Biochemist: The target is an archaeal DUF357 domain-containing protein: MKLTEELNNEIEKHSIMMDKVFKNIRLLMKEKGFTEFYELALSYYKDSIHFRTKNMLVQSFEALIISWAYIDAGLKLDILELTDDSLKKYFTIE

The starting nanobody, numbered sequentially, is: QVQLQESGGGLVQPGGSLRLSCAASGTSTLDGLMGWYRQAPGKERELVASIFSLDTTAYAESVEGRFTISRDNVKNTLYLQMNSLKPEDTAMYYCRDYTRDSWGQGTQVTVSS

Here is the predicted structure of the unmutated complex.
């Protein structure tokens, strides 16, 4: 009960954050190998919403973290750019 | 603050259809992560449909293929189109705006012969 509630809360917090990220992100490098950072991040985020809606909480959280990691790597490599500076605090690029 | 108000519930026969609406007030747009929940008497509230900022949607297994979530940001309205309704869909339906941690008051859907 309490563990399930904690997992739901973490999934919600990360989902809200990642939803804001996808509204405020720009792909700087558009060659095929570079677009995967955005495309895979988005795919994992979609998977996380799918898993959460099917009450598959562990899989949802896993997918959220993978999605976050692709964005973080893309930001570090200047493949991606955040268009809202307030979101930088959620990533390791500072 | 955003106020959410559901409408469109009612009594419907099995196999029928309803479209629920969730209206938002103020200057806010419904362009973020939102969902529809339902709660039947004696049961826990469950998430049945989700939509996020790029209009990707997801559905609970029990409603997939029958329900469609959508939104109209000009009207600040979230929708749930419910087709092929079954008695087990009987519940109070709530919309939620996750970003603002806001819930609607709910609208009752009753599927009965």
């Amino acid at each position: 009960m309490k563990l399930t509630e904690e997992l739901n809360n973490e999934i919600e917090k990360h989902s809200i954050m990642m939803d804001k990220v996808f509204k405020n992100i720009r792909l700087l490098m558009k060659e095929k190998g570079f677009t995967e950072f955005y495309e895979l991040a988005l795919s994992y985020y979609k998977d996380s919403i799918h898993f959460r809606t099917k009450n598959m909480l562990v899989q949802s959280f896993e997918a959220l973290i993978i999605s976050w990691a692709y964005i973080d790597a893309g930001l570090k490599l200047d493949i991606l750019e955040l268009t809202d500076d307030s979101l930088k605090k959620y990533f390791t690029i500072e | 603050q955003v106020q959410l108000q559901e409408s469109g519930g009612g009594l419907v026969q099995p196999g029928g259809s309803l479209r629920l609406s969730c209206a938002a007030s103020g200057t806010s747009t419904l362009d973020g992560l939102m969902g529809w929940y339902r709660q039947a008497p004696g049961k826990e509230r469950e998430l049945v449909a989700s939509i996020f900022s790029l209009d990707t949607t997801a559905y609970a297994e029990s409603v997939e293929g029958r329900f469609t979530i959508s939104r109209d940001n000009v009207k600040n309205t979230l929708y749930l189109q419910m087709n092929s309704l079954k008695p087990e869909d009987t519940a109070m339906y709530y919309c939620r705006d996750y970003t603002r941690d806001s819930w609607g008051q709910g609208t009752q859907v009753t599927v009965s012969s």

Structural biologist: Every structure and binding outcome here is computed rather than measured.

Biochemist: The first step is L33A in the nanobody's CDR1. The leucine packs against target S15 and D19, and its backbone hydrogen-bonds to D19. Would the variant lose grip?

Structural biologist: Yes, its predicted grip loosens sharply, and no reliable pose emerges. Alanine probably leaves too much space against that helix.

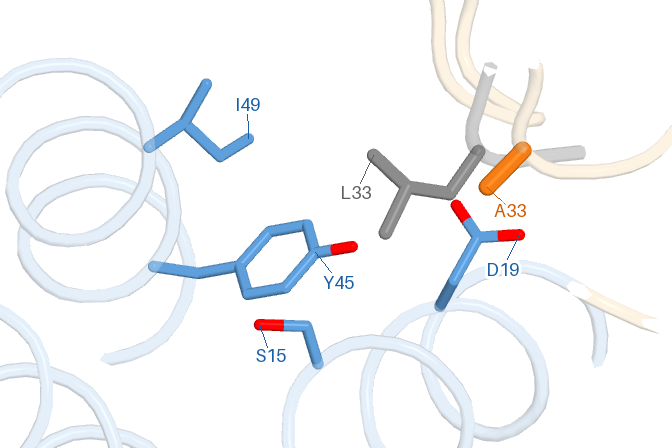
L33A beside target S15 and D19, with the old side chain gray, the new one orange and target residues blue. Only one of the repeated predictions is pictured each time, with dashes for its possible hydrogen bonds; the text counts only contacts that most of the models share.

Biochemist: Take L54F in CDR2 with T99Y in CDR3. L54 rests on target L42, while T99 grazes I16 and K20. Better or worse?

Structural biologist: Better, by prediction, so this becomes the current lead. F54 still meets L42, and Y99 packs against target I16, D19 and K20, hydrogen-bonding to D19. Binder L33 loses its D19 contacts. Tyrosine's reach and hydroxyl plausibly help, but the replacements share the credit.

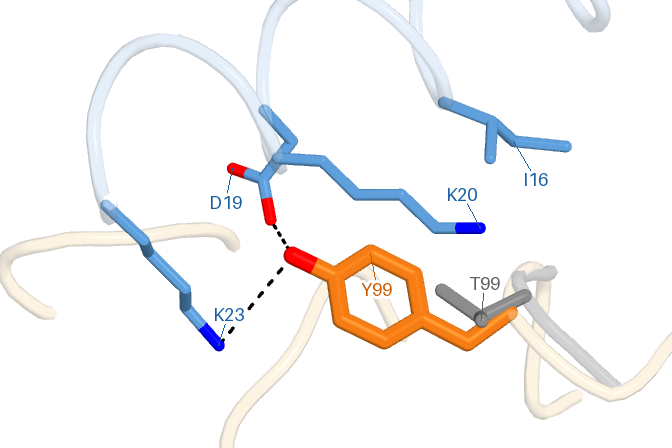
T99Y beside target I16, D19 and K20.

Biochemist: How would you characterise F52N with A58G? In CDR2, F52 lies against target Y45, K46 and I49, and A58 against I49, H50 and T53.

Structural biologist: Severely impaired binding in the prediction, with no trustworthy placement. Both remove nonpolar surface, though this step cannot apportion blame.

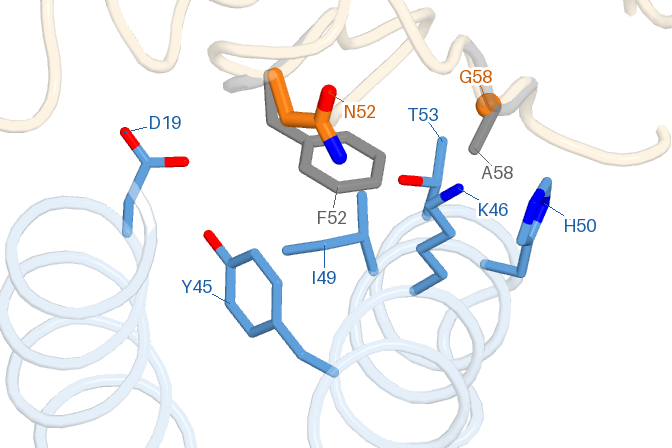
F52N and A58G laid onto the earlier pose, near target Y45, I49 and H50.

Biochemist: Suppose we introduce L33I, where leucine now touches only target S15. What happens?

Structural biologist: Binding is expected to weaken. I33 reaches target S15, I16 and D19, but binder S50 loses its hydrogen bond to T53, and F52 leaves Y45 and K46. Branching nearer the backbone may disturb the surrounding fit.

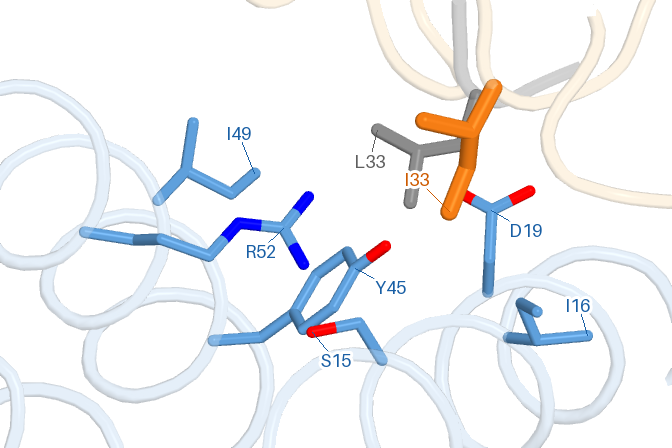
L33I beside target S15, I16 and D19.

Biochemist: Would L33N with F52A cost grip? They replace the contacts with target S15 and with Y45, K46 and I49.

Structural biologist: Yes, heavily, according to the model, which finds no convincing pose. Shrinking two hydrophobic side chains at once may leave too little packing.

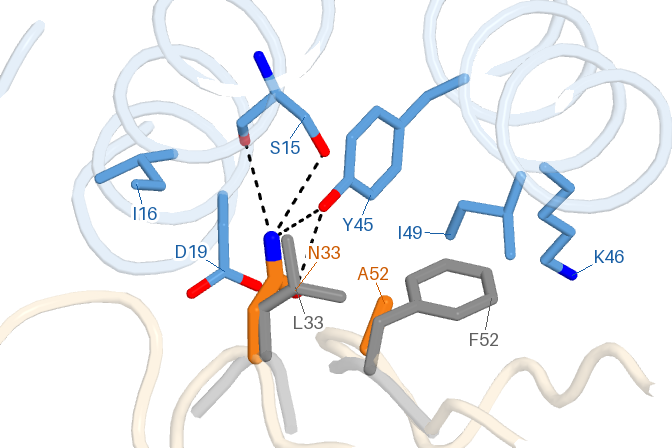
L33N and F52A near target S15, Y45 and I49.

Biochemist: Is S50N with Y99S better or worse than the current lead? S50, in CDR2, hydrogen-bonds to target T53, and Y99 covers I16, D19 and K20.

Structural biologist: Far worse, as computed, with the placement uncertain. Serine probably cannot span the tyrosine's patch, and asparagine may crowd T53; either could be responsible.

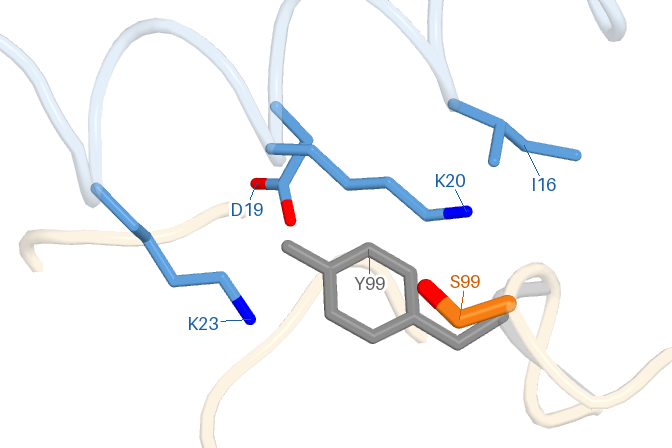
Y99S beside target I16, D19 and K20.

Biochemist: What is the outcome of D31I with F52N? The backbone of D31, in CDR1, hydrogen-bonds to target K23, and F52 sits on Y45, K46 and I49.

Structural biologist: Greatly impaired predicted binding. Without a dependable pose, the effects of losing the charge and losing the ring stay unresolved.

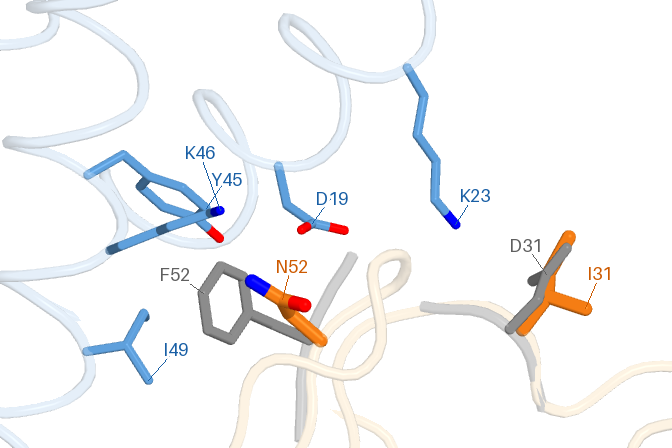
D31I and F52N laid onto the earlier pose, near target K23, Y45 and I49.

Biochemist: Suppose L33M comes with S53Q. L33 touches target S15, while S53, in CDR2, hydrogen-bonds to D19 through both backbone and side chain.

Structural biologist: Binding would likely weaken a great deal, and the model cannot place the variant reliably. Both side chains lengthen, and glutamine may overshoot a bond that serine makes at close range.

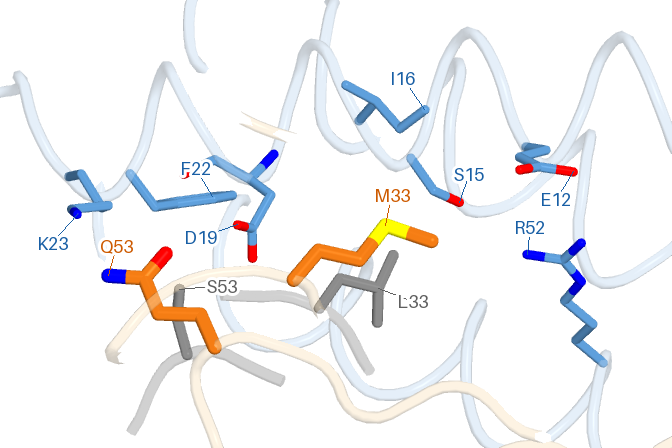
L33M and S53Q near target S15, D19 and K23.

Biochemist: Would S53E, replacing that same partner of target D19, loosen the grip?

Structural biologist: Yes, the modelled grip loosens. The hydrogen bonds disappear and glutamate puts a negative charge near D19, suggesting repulsion where there was attraction.

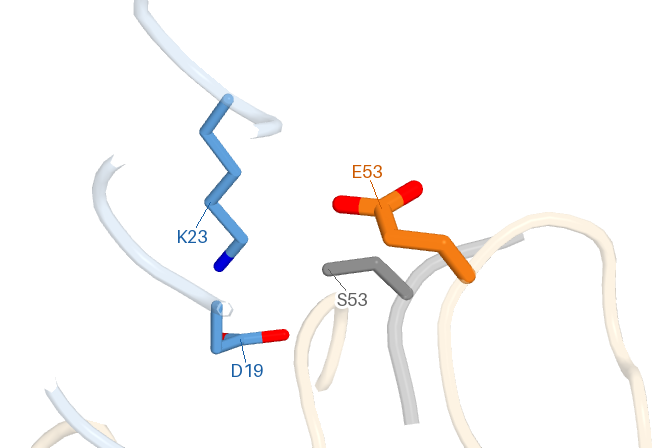
S53E beside target D19 and K23.

Biochemist: Is A58G alone better or worse? Its methyl nestles against target I49, H50 and T53.

Structural biologist: Neither; the prediction is about the same, and the current lead stays. Glycine only brushes those residues, but new contacts may compensate, including a backbone hydrogen bond from binder T57 to target H50.

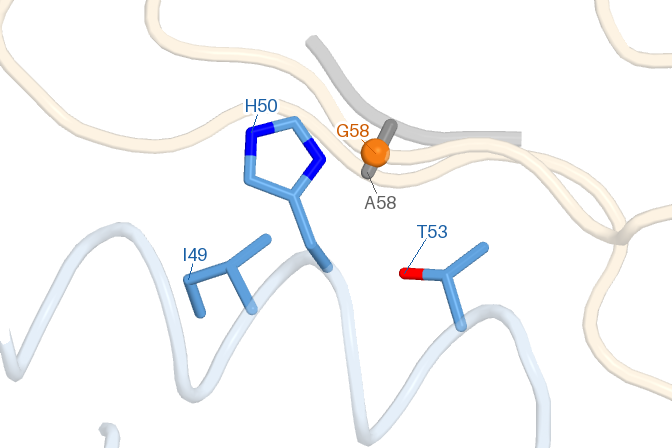
A58G beside target I49, H50 and T53.

Biochemist: Characterise L33A with R96D. L33 touches target S15, and R96, in CDR3, forms a salt bridge with E12 while lying near the positive R52.

Structural biologist: Predicted binding is badly impaired, with no credible pose. Aspartate could repel E12, but L33A was already very damaging alone in the starting design.

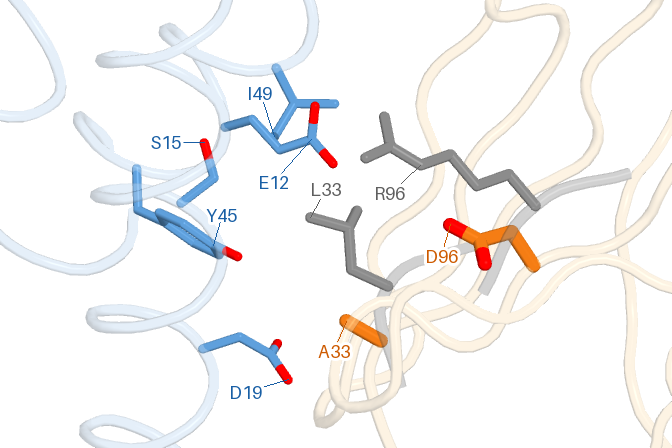
L33A and R96D near target E12, S15 and D19.

Biochemist: Suppose we make D31T and A58M, at the backbone bond to target K23 and the contact with I49, H50 and T53.

Structural biologist: Binding would probably fall steeply, and no pose is secure. Methionine may be too bulky for a site that accepts alanine or glycine, although D31T could contribute.

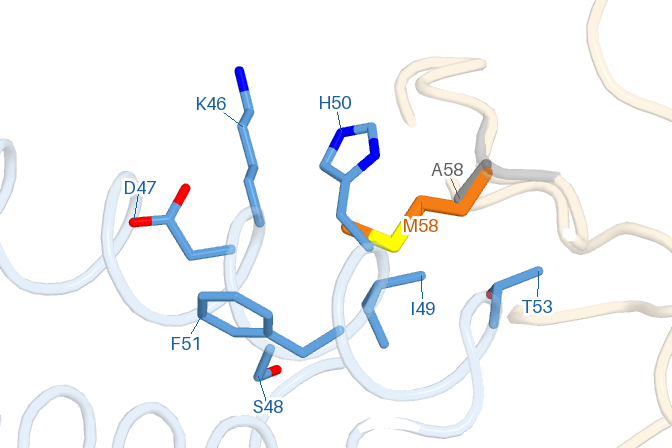
A58M laid onto the earlier pose, near target I49, H50 and T53.

Biochemist: With R96K, replacing the arginine paired with target E12 and close to R52, is grip lost?

Structural biologist: No, the predicted grip tightens, making this the current lead. Lysine keeps the salt bridge without the close approach to R52, which probably eases repulsion. Binder D101, however, now lies near the similarly charged E12.

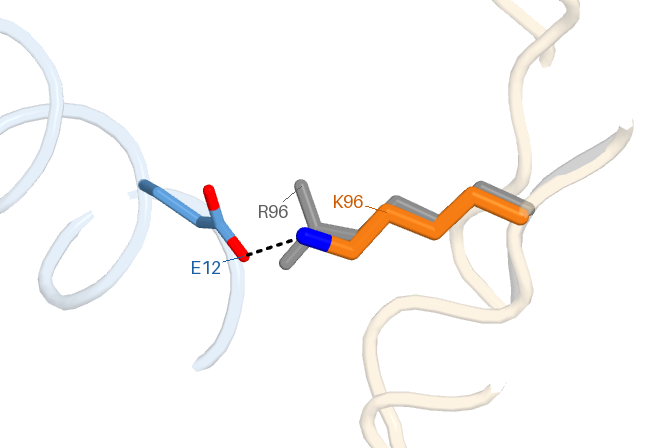
R96K beside target E12.

Biochemist: Is F52N alone better or worse, exchanging the ring on target Y45, K46 and I49?

Structural biologist: Much worse in the prediction, with no reliable pose. In this background, asparagine apparently cannot make up for the lost packing.

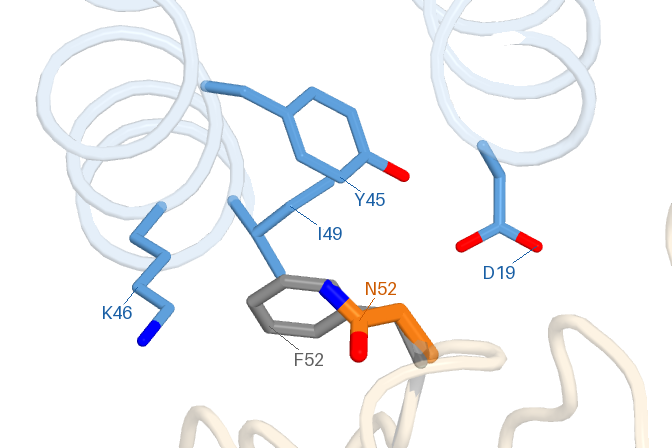
F52N laid onto the earlier pose, near target Y45, K46 and I49.

Biochemist: And the outcome of L30T with F52N? L30, in CDR1, has no consistent target contact, and F52 has the same partners.

Structural biologist: Greatly improved predicted binding, and the pair enters the current lead. N52 packs on target Y45, binder F54 gains F22 and K23, and S53 gains K23, while D31 loses its bond there. L30T is the only difference from the previous variant, yet T30 makes no steady contact either, so the contacts don't explain the reversal. An effect on loop shape is possible.

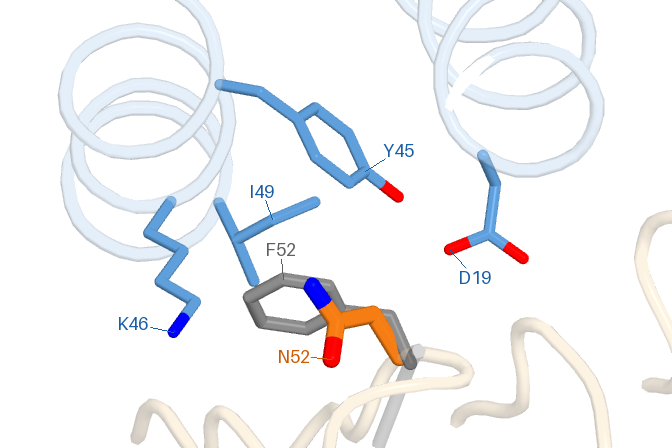
F52N beside target Y45, K46 and I49.

Biochemist: Suppose L33I and S53D are introduced. L33 now packs on target S15 and I16, and S53 bonds to D19 and touches K23.

Structural biologist: Binding would likely drop sharply, with no convincing placement. Isoleucine was unfavorable earlier, and aspartate probably repels D19.

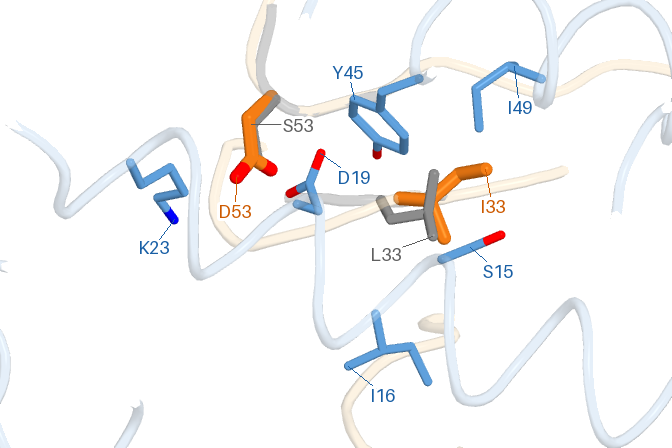
L33I and S53D laid onto the earlier pose, near target S15, I16 and D19.

Biochemist: Would S50G with S53D lose grip? These serines hydrogen-bond to target T53 and D19, respectively.

Structural biologist: Yes, the computed loss is large and the pose uncertain. Both hydroxyls go, and an acid again would face D19, but their separate costs are unknown.

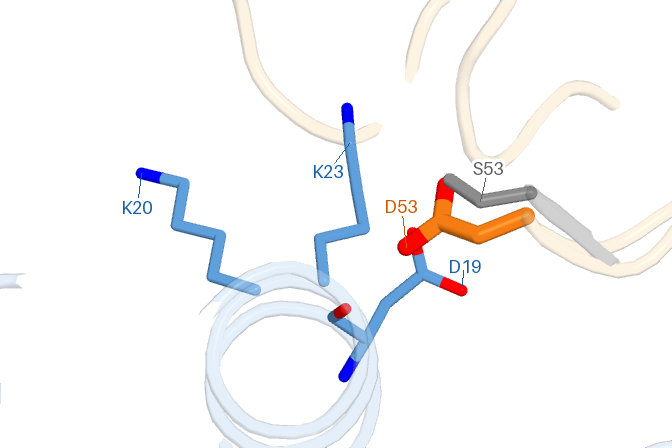
S53D laid onto the earlier pose, near target D19 and K23.

Biochemist: Is F54T better or worse? The ring lies against target F22, K23 and Y45.

Structural biologist: Far worse, by prediction. The pose shifts, leaving T54 on target D19 and K23. Binder L33 loses S15, framework L47 loses R52, and S50 loses its bond to T53. A large hydrophobe here probably steadies the whole arrangement.

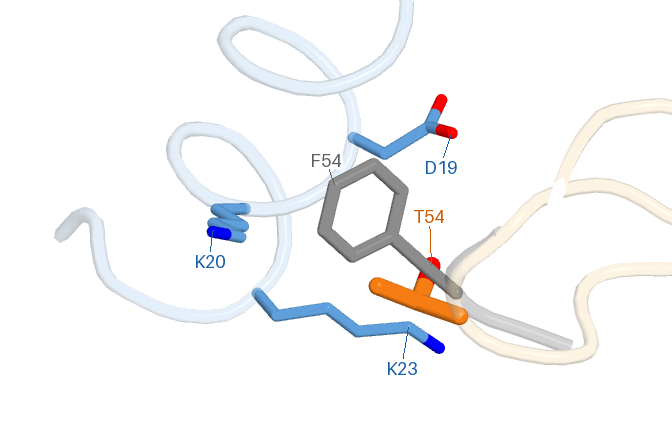
F54T near target D19 and K23, with the old binder laid onto the new pose.

Biochemist: Which design comes out best overall?

Structural biologist: The one carrying L30T, F52N, L54F, R96K and T99Y. It has a confidently modelled interface and is predicted to bind far better than the start: QVQLQESGGGLVQPGGSLRLSCAASGTSTTDGLMGWYRQAPGKERELVASINSFDTTAYAESVEGRFTISRDNVKNTLYLQMNSLKPEDTAMYYCKDYYRDSWGQGTQVTVSS

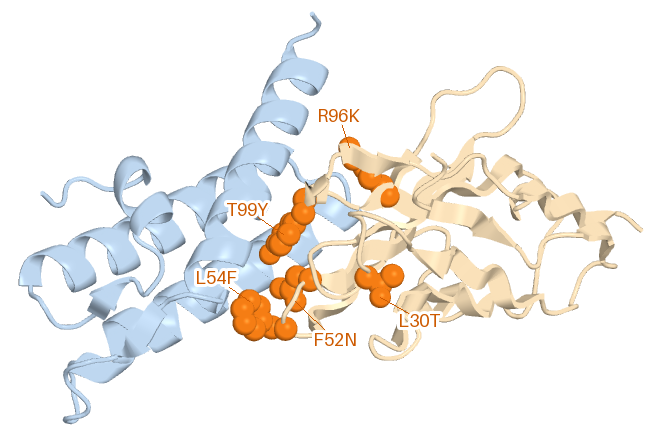
The final complex, with the target pale blue, the binder pale orange and side chains that differ from the start as orange spheres.

Biochemist: So what does this target want from a binder?

Structural biologist: The predictions favor close packing along its helices, with well-placed polar partners. That means leucine at binder position 33 against target S15 and I16, and phenylalanine at 54 against F22, K23 and Y45. Target D19 takes hydrogen bonds from binder S53 and Y99, while E12 pairs better with lysine than arginine at 96. Position 58 appears to suit a small residue. Binder S50 bonds to target T53, and L47, Y59, E64 and Y98 add contacts, though none of these is tested alone.

The predictions discourage an acid at 53, alanine or isoleucine at 33, threonine at 54 and possibly bulk at 58. They favor asparagine at 52 only alongside threonine at 30, so a replacement has to be judged in the sequence that carries it.